# Designing a minibinder for tRNA 2-thiouridine synthesizing protein A

The target is tRNA 2-thiouridine synthesizing protein A from Pseudomonadota.

Target sequence: MDATQQTLDARGLNCPLPILRTRKSLGAMDAGETLQVLATDPGSVKDMESFCAQTGNELVSSGQEDGQFVFLIRKA

Starting binder sequence: SEEEKREIARELAEVLEELKEEAKREKDLEKLKERVLRRFRRILKGKSKKLERHMERLAEAAKEVDEIDDFIDMLELFIMRVVRN

Folding the sequences together gives this model.
């Protein structure tokens, strides 16, 4: 368990707000740092995949946990 | 169709470029939002129920945005979604 991981709570936000908040959080981070993003809008899955592909940030994992979507992104 | 989606995205992108120019003169973010969202609605009207639902979600999400740069980013993400869907 990496205790230094940052978490962005985007639950309850509709697309594209989870991705917008993700971009802002990553912009303040150093390369190699990880961001955990929590979301509830199922459209976030495709949006996050596209965002990471477009920006070069690594989508380390994408899954569901306790009825929520959980993304782990590594800043490039 | 894919061609129709590309044309819609092109029209939306033109509105976005106009916003970037207008933002150099107009400082009232709410006025800029209202103009852009009205144009987006006009472009998307009657295209599909899916796109109209995405437009409504866009309009709601815009209420949470307080800076022009964030609004521009939001619109870019929306346009990409139109092409993909």
């Amino acid at each position: 368990m990496d205790a230094t991981q940052q978490t962005l709570d985007a639950r309850g936000l509709n697309c594209p707000l989870p991705i917008l908040r993700t971009r802002k959080s990553l912009g303040a981070m150093d390369a190699g740092e990880t961001l955990q993003v929590l979301a509830t809008d199922p459209g976030s899955v495709k949006d996050m995949e596209s965002f990471c592909a477009q920006t070069g940030n690594e989508l380390v994992s994408s899954g569901q946990e306790d009825g929520q979507f959980v993304f782990l992104i590594r800043k490039a | 169709s894919e061609e129709e989606k590309r044309e819609i995205a092109r029209e939306l992108a033109e509105v976005l470029e106009e916003l970037k120019e207008e933002a150099k003169r107009e400082k009232d973010l709410e006025k800029l939002k209202e103009r852009v969202l009205r144009r987006f609605r006009r472009i998307l009207k009657g295209k599909s129920k899916k796109l109209e639902r995405h437009m409504e979600r866009l309009a709601e999400a815009a209420k949470e945005v307080d800076e022009i740069d964030d609004f521009i980013d939001m619109l870019e993400l929306f346009i990409m979604r139109v092409v993909r869907n």

All structures and binding effects described here are computed, not measured.

## Binder helices 3 and 4

Round 1 makes the substitution p.Met74Phe in the binder's helix 4, which is thought to leave it better able to bind. The starting design cannot be placed reliably on the target, whereas Phe74 settles against target Pro16, Leu17 and Leu20. A broad, rigid ring plausibly covers this nonpolar patch better than flexible methionine. The variant becomes the reference, the best design so far, from which each new round starts.

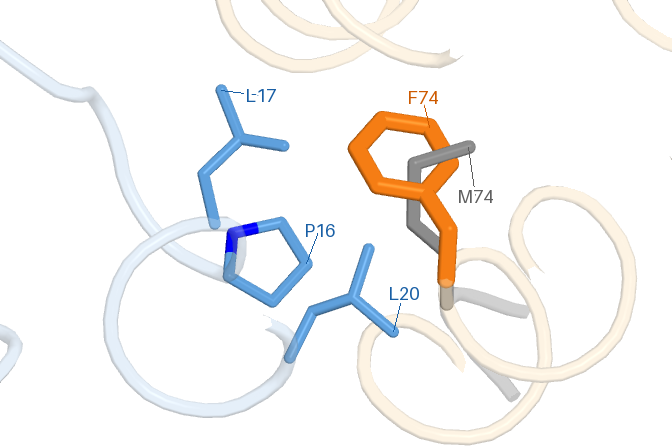
The p.Met74Phe substitution beside target Pro16, Leu17 and Leu20, with the old side chain gray, the new one orange and target residues blue. Dashes in these pictures mark polar contacts in a single prediction; the discussion ignores those that don't recur across predictions.

Round 2 combines p.Arg57Asn and p.Ala61Asn in helix 3 with p.Leu77Ile and p.Arg84Asn in helix 4, and the interface is likely better than the reference's. Binder position 57 gives up a salt bridge to target Asp41 and only grazes Asn14, but binder Arg81 now pairs with Asp41. Asn61 retains alanine's contact with target Leu17 and adds hydrogen bonds to the backbone of Asn14 and Cys15. Ile77, like leucine, rests on target Pro16, Ile19 and Leu20. Position 84 trades a salt bridge to target Asp47 for hydrogen bonds with Lys46 and Ser50. This round cannot apportion the credit, and all four substitutions carry forward.

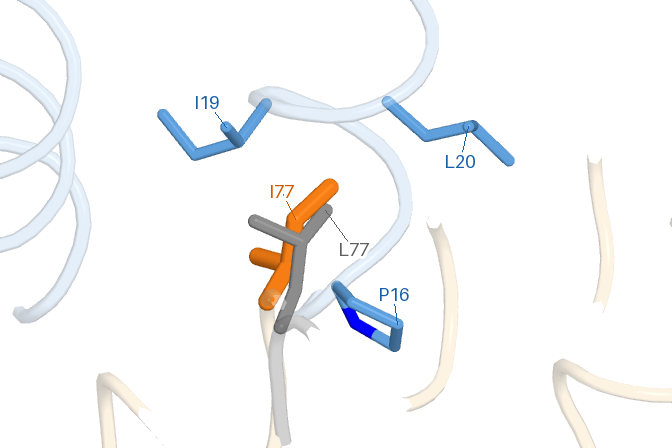
The p.Leu77Ile substitution with target Pro16, Ile19 and Leu20.

## The edges of the interface

Round 3 pairs p.Glu64Val with p.Asp70Asn, and in silico, affinity declines steeply. In the reference, binder Glu64 in helix 3 lies against target Leu17, while Asp70 in helix 4 forms a salt bridge with target Lys24. The variant has no dependable placement. Neutral asparagine cannot sustain that charge pair, although valine may also be responsible. Neither substitution is kept.

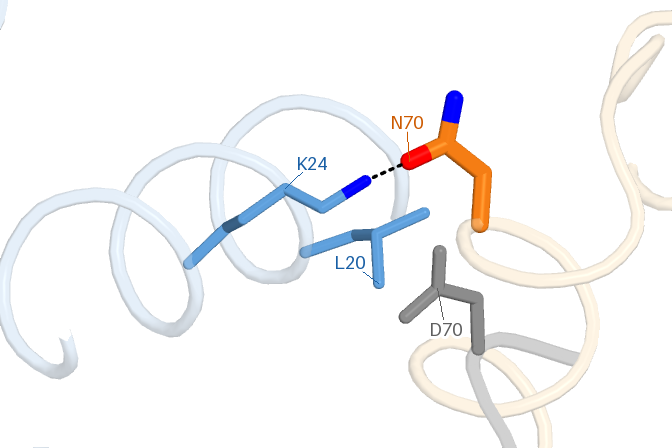
The p.Asp70Asn substitution near target Leu20 and Lys24.

Round 4 introduces p.Leu58Glu, p.Phe78Leu, p.Met80Gln and p.Asn84Phe, and the variant is expected to lose much of its affinity. In the reference, binder Leu58 touches target Pro16, Phe78 skims Cys15 and Pro16, Met80 leans on Ser50 and Phe51, and Asn84 hydrogen-bonds with Lys46 and Ser50. No trustworthy complex emerges afterward. Putting a charge beside proline could be costly, as could removing a polar side chain at 84, but the effects cannot be separated. The reference stands.

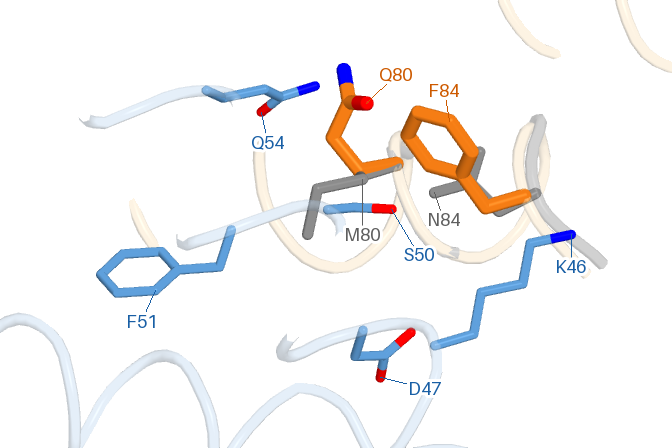
The p.Met80Gln and p.Asn84Phe substitutions laid onto the earlier design's pose, with target Lys46, Asp47, Ser50, Phe51 and Gln54.

Round 5 tests p.Glu64Leu alone, which is thought to leave the binder less able to bind. Leucine might seem a natural partner for target Leu17, yet it makes only glancing contact where glutamate fitted closely. It also offers no polar group to nearby target Arg21, which may explain the loss. Glu64 stays.

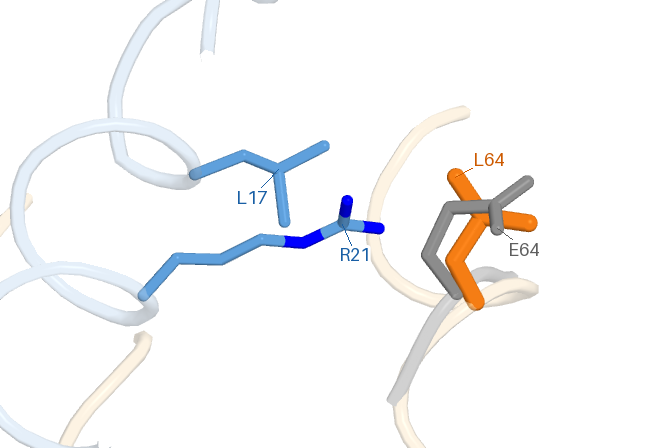
The p.Glu64Leu substitution near target Leu17 and Arg21.

Round 6 combines p.Glu64Ala with p.Asp70Glu, giving an interface that is likely far worse than the reference's. The binder's position becomes uncertain, so neither the contact with target Leu17 nor the bridge to Lys24 can be traced. Glutamate preserves the charge at 70 but lengthens the side chain, while alanine removes most of the side chain at 64. Either could matter, and both are discarded.

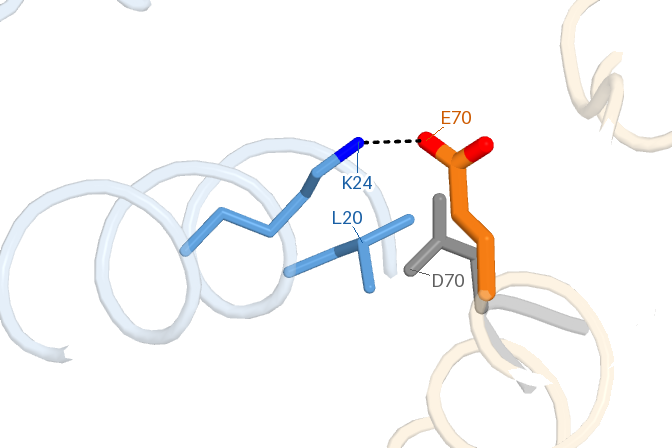
The p.Asp70Glu substitution near target Leu20 and Lys24.

## The end of helix 4 and its neighbors

Round 7 makes p.Asn84Ala, and computed affinity falls far below that of the reference. Asparagine contacts target Lys46, with a backbone hydrogen bond, and also hydrogen-bonds to Ser50. Alanine merely brushes Lys46. Its methyl group cannot hydrogen-bond, suggesting that a polar side chain helps secure this end of the helix. Asn84 remains.

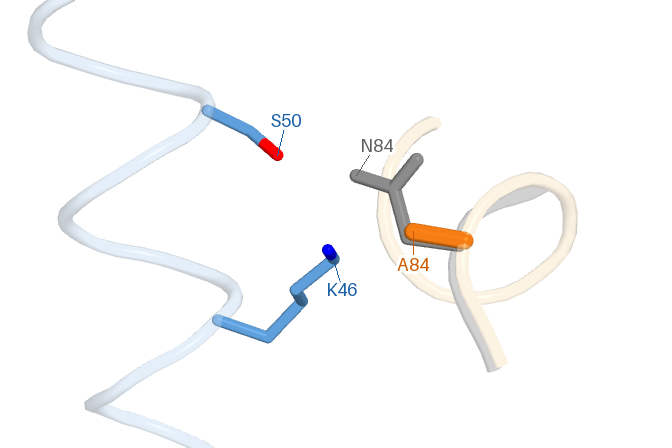
The p.Asn84Ala substitution with target Lys46 and Ser50.

Round 8 makes p.Phe78Met in helix 4, and the variant is predicted to lose a great deal of affinity. Binder Phe78 has only marginal contact with target Cys15 and Pro16, yet with methionine no reliable binding arrangement is found. The contacts do not explain so large an effect, though the ring may support the binder's own helix packing. Phe78 is retained.

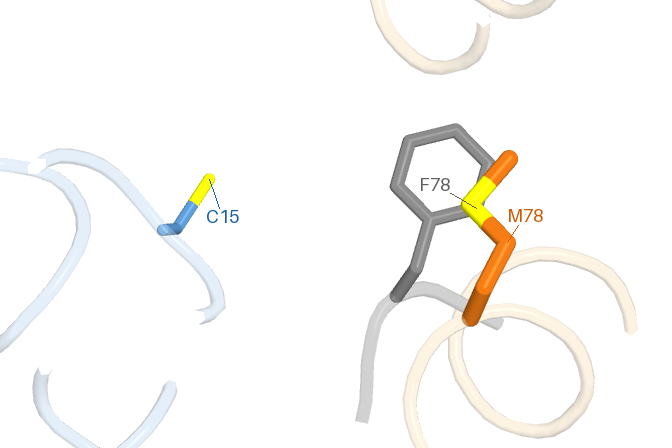
The p.Phe78Met substitution near target Cys15.

## The surface from target Asn14 to Lys24

Round 9 brings together p.Glu64Arg, p.Asp73Thr, p.Phe78Met and p.Met80Val, which are thought to leave the binder much less able to bind. The pose shifts. Binder position 64 leaves target Leu17 for Asn14 and the Cys15 backbone. Thr73 touches target Leu20 and replaces aspartate's salt bridge to Arg23 with a hydrogen bond. Met78 now grazes target Asp47, and position 80 moves from Ser50 and Phe51 to Gln54.

New contacts appear, including a salt bridge between binder Glu67 and target Lys24, but binder Leu58 loses target Pro16 and binder Asn61 loses target Leu17. Fresh contacts need not mean a better fit. The set, which includes a substitution already unfavorable alone, is dropped.

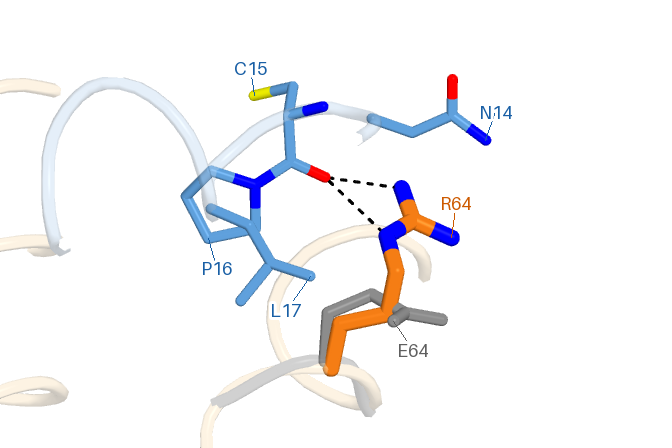
The p.Glu64Arg substitution with target Asn14, Cys15, Pro16 and Leu17, with the old binder laid onto the new pose.

Round 10 tries p.Glu64Gln, and the interface is likely about equal to the reference's. Glutamine exchanges the contact with target Leu17 for a hydrogen bond to Arg21, while binder Asn84 loses its packing against target Lys46. Together with the leucine result, this suggests that length and a polar tip matter more at 64 than negative charge. The reference keeps Glu64.

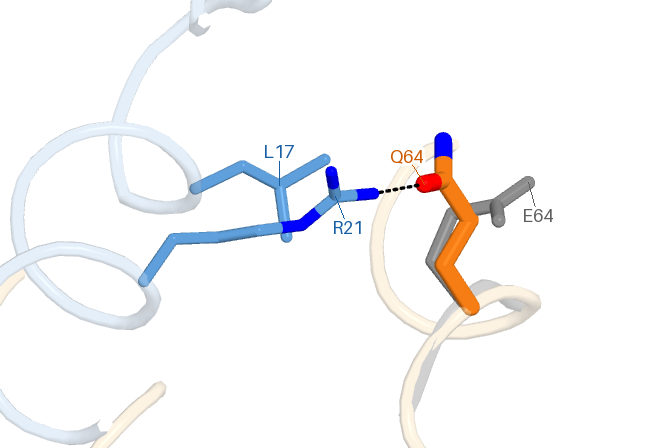
The p.Glu64Gln substitution with target Leu17 and Arg21.

## Around target Asp41 and Asp47

Round 11 combines p.Asn61Val, p.Asp73Glu, p.Met80Trp and p.Arg81His, and modelled affinity drops sharply. The variant cannot be positioned with confidence. Valine lacks the amide with which binder Asn61 reaches the target backbone, glutamate lengthens the partner of target Arg23, and tryptophan adds bulk beside target Ser50 and Phe51. Histidine, shorter and mostly neutral, is unlikely to reproduce binder Arg81's salt bridges to target Asp41 and Asp47. No single cause is isolated, and nothing carries forward.

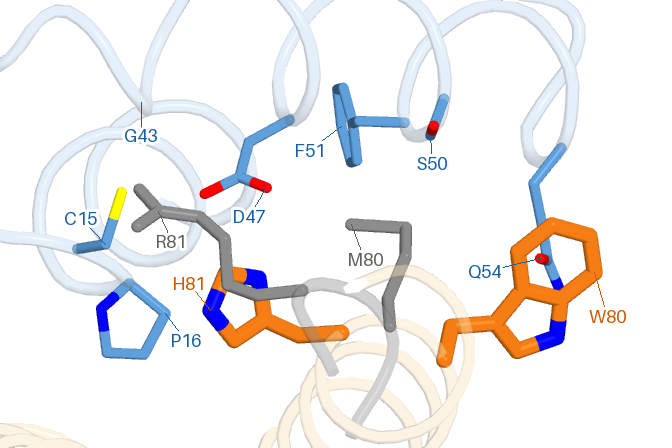
The p.Arg81His and p.Met80Trp substitutions with target Cys15, Pro16, Gly43, Asp47, Ser50, Phe51 and Gln54.

Round 12 makes p.Arg81Lys in helix 4, and the variant is expected to suffer a large loss of affinity. Arginine lies along target Cys15, Gly43 and Asp47 and bridges to both Asp41 and Asp47. Lysine keeps only the Cys15 contact and the Asp47 bridge, and binder Met80 and Asn84 also lose their hold on target Ser50. Positive charge alone seems insufficient: arginine's broad guanidinium group can span two carboxylates more readily than lysine's compact amine. Arg81 stays.

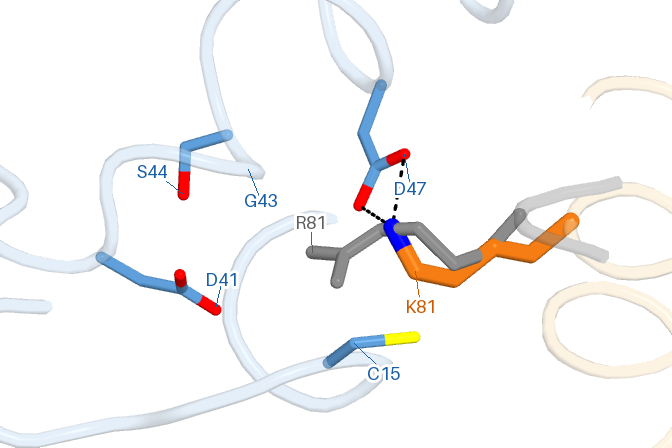
The p.Arg81Lys substitution with target Cys15, Asp41, Gly43, Ser44 and Asp47.

## Helix 3, the adjoining loop and the C-terminus

Round 13 pairs p.Asn61Ser with p.Asp66Lys, which are thought to leave the binder better able to bind. Ser61 still touches target Leu17 but lacks asparagine's hydrogen bonds to the Asn14 and Cys15 backbone, so those appear dispensable. Binder position 66, in a loop, makes no lasting target contact before or after. The contacts do not account for the gain, and either substitution could supply it. Both enter the reference.

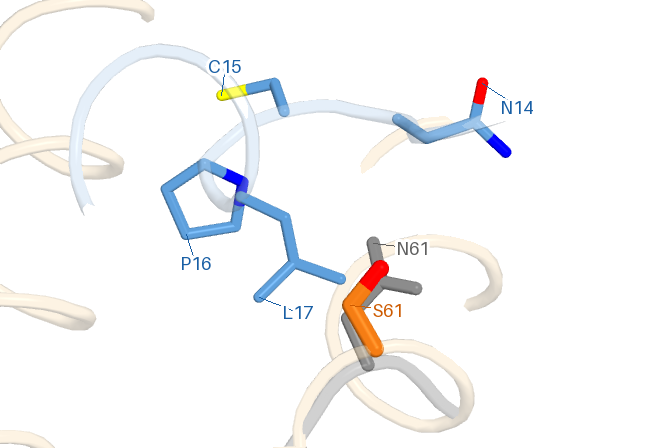
The p.Asn61Ser substitution with target Asn14, Cys15, Pro16 and Leu17.

Round 14 changes the binder's last residue with p.Asn85Gln, and the interface is likely better than the reference's. Asparagine lightly touches target Asp47, whereas the longer glutamine lightly touches Lys46. Such faint contacts offer no clear explanation. Gln85 carries forward.

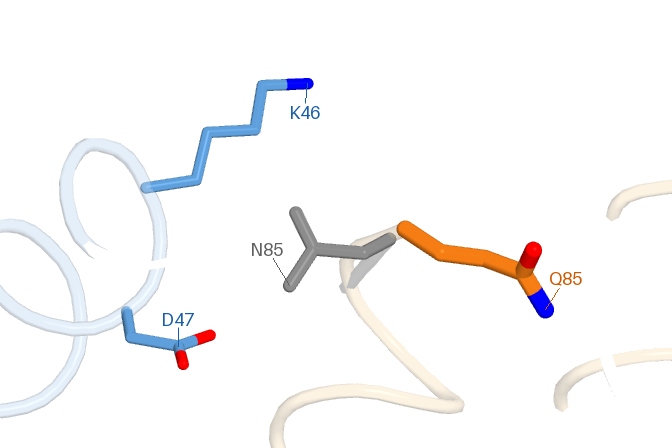
The p.Asn85Gln substitution near target Lys46 and Asp47.

Round 15 combines p.His54Met in helix 3 with the reversion p.Ile77Leu, and in silico, affinity declines greatly. Neither residue at binder position 54 holds a steady target contact, and Leu77 meets the same target Pro16, Ile19 and Leu20 as isoleucine. Binder Met80 gains target Gln54, while binder Arg81 loses target Gly43. Different branching at 77 might nudge the helix, but the contacts explain little and Met54 cannot be excluded. Both are set aside.

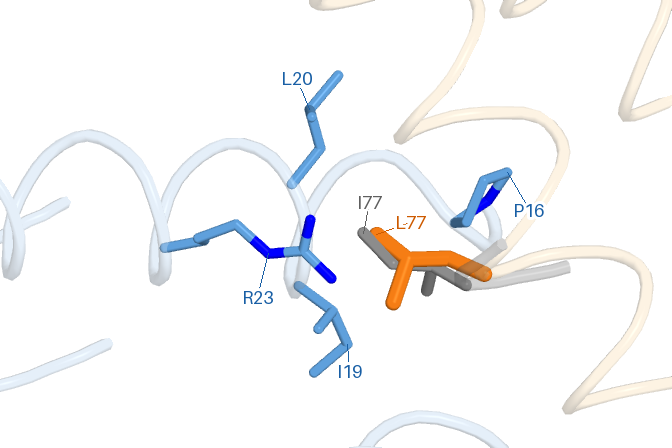
The p.Ile77Leu substitution with target Pro16, Ile19, Leu20 and Arg23.

Round 16 restores a starting residue with p.Asn84Arg, and the variant is predicted to lose affinity. In this reference, binder Asn84 only skims target Lys46 and Ser50. Arginine lies against both Asp47 and Ser50, adding a salt bridge to the first and a hydrogen bond to the second. The richer contacts do not explain the decline, although arginine might compete with binder Arg81 for Asp47. Asn84 is kept.

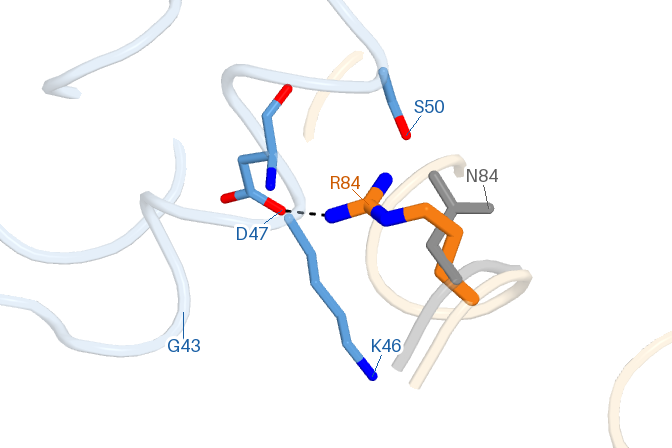
The p.Asn84Arg substitution with target Gly43, Lys46, Asp47 and Ser50.

## The whole interface

The best design overall is the reference from round 14, carrying p.Arg57Asn, p.Ala61Ser, p.Asp66Lys, p.Met74Phe, p.Leu77Ile, p.Arg84Asn and p.Asn85Gln. It is predicted to bind far better than the start, with a confidently modelled interface.

Final binder sequence: SEEEKREIARELAEVLEELKEEAKREKDLEKLKERVLRRFRRILKGKSKKLERHMENLAESAKEVKEIDDFIDFLEIFIMRVVNQ

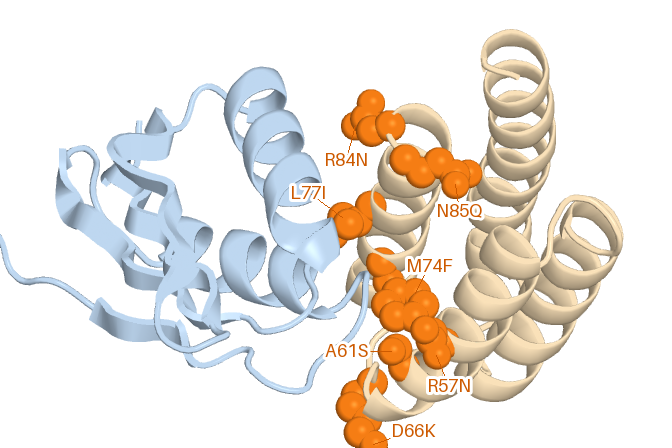
The whole final complex, with the target pale blue, the binder pale orange and side chains that differ from the start as orange spheres.

The predictions favor a nonpolar center, with binder Phe74 and Ile77 covering target Pro16, Leu17, Ile19 and Leu20. From helix 3, Leu58 adds contact with target Pro16, small Ser61 with Leu17 and Asn57 with Asn14.

Around this center, they favor complementary charges. Binder Arg81 spans target Asp41 and Asp47, while binder Asp70 and Asp73 pair with target Lys24 and Arg23, though neither binder aspartate is tested alone. Position 64 suits a long polar side chain, glutamate or glutamine, and in the final model Glu64 both touches target Leu17 and bridges to Arg21. Phe78, Asn84 and Gln85 are also preferred despite their light contacts.

The predictions argue against lysine at 81, methionine at 78, leucine at 64, and alanine or arginine at 84. At this target, neither conserving a charge nor adding a contact is enough to ensure better predicted binding.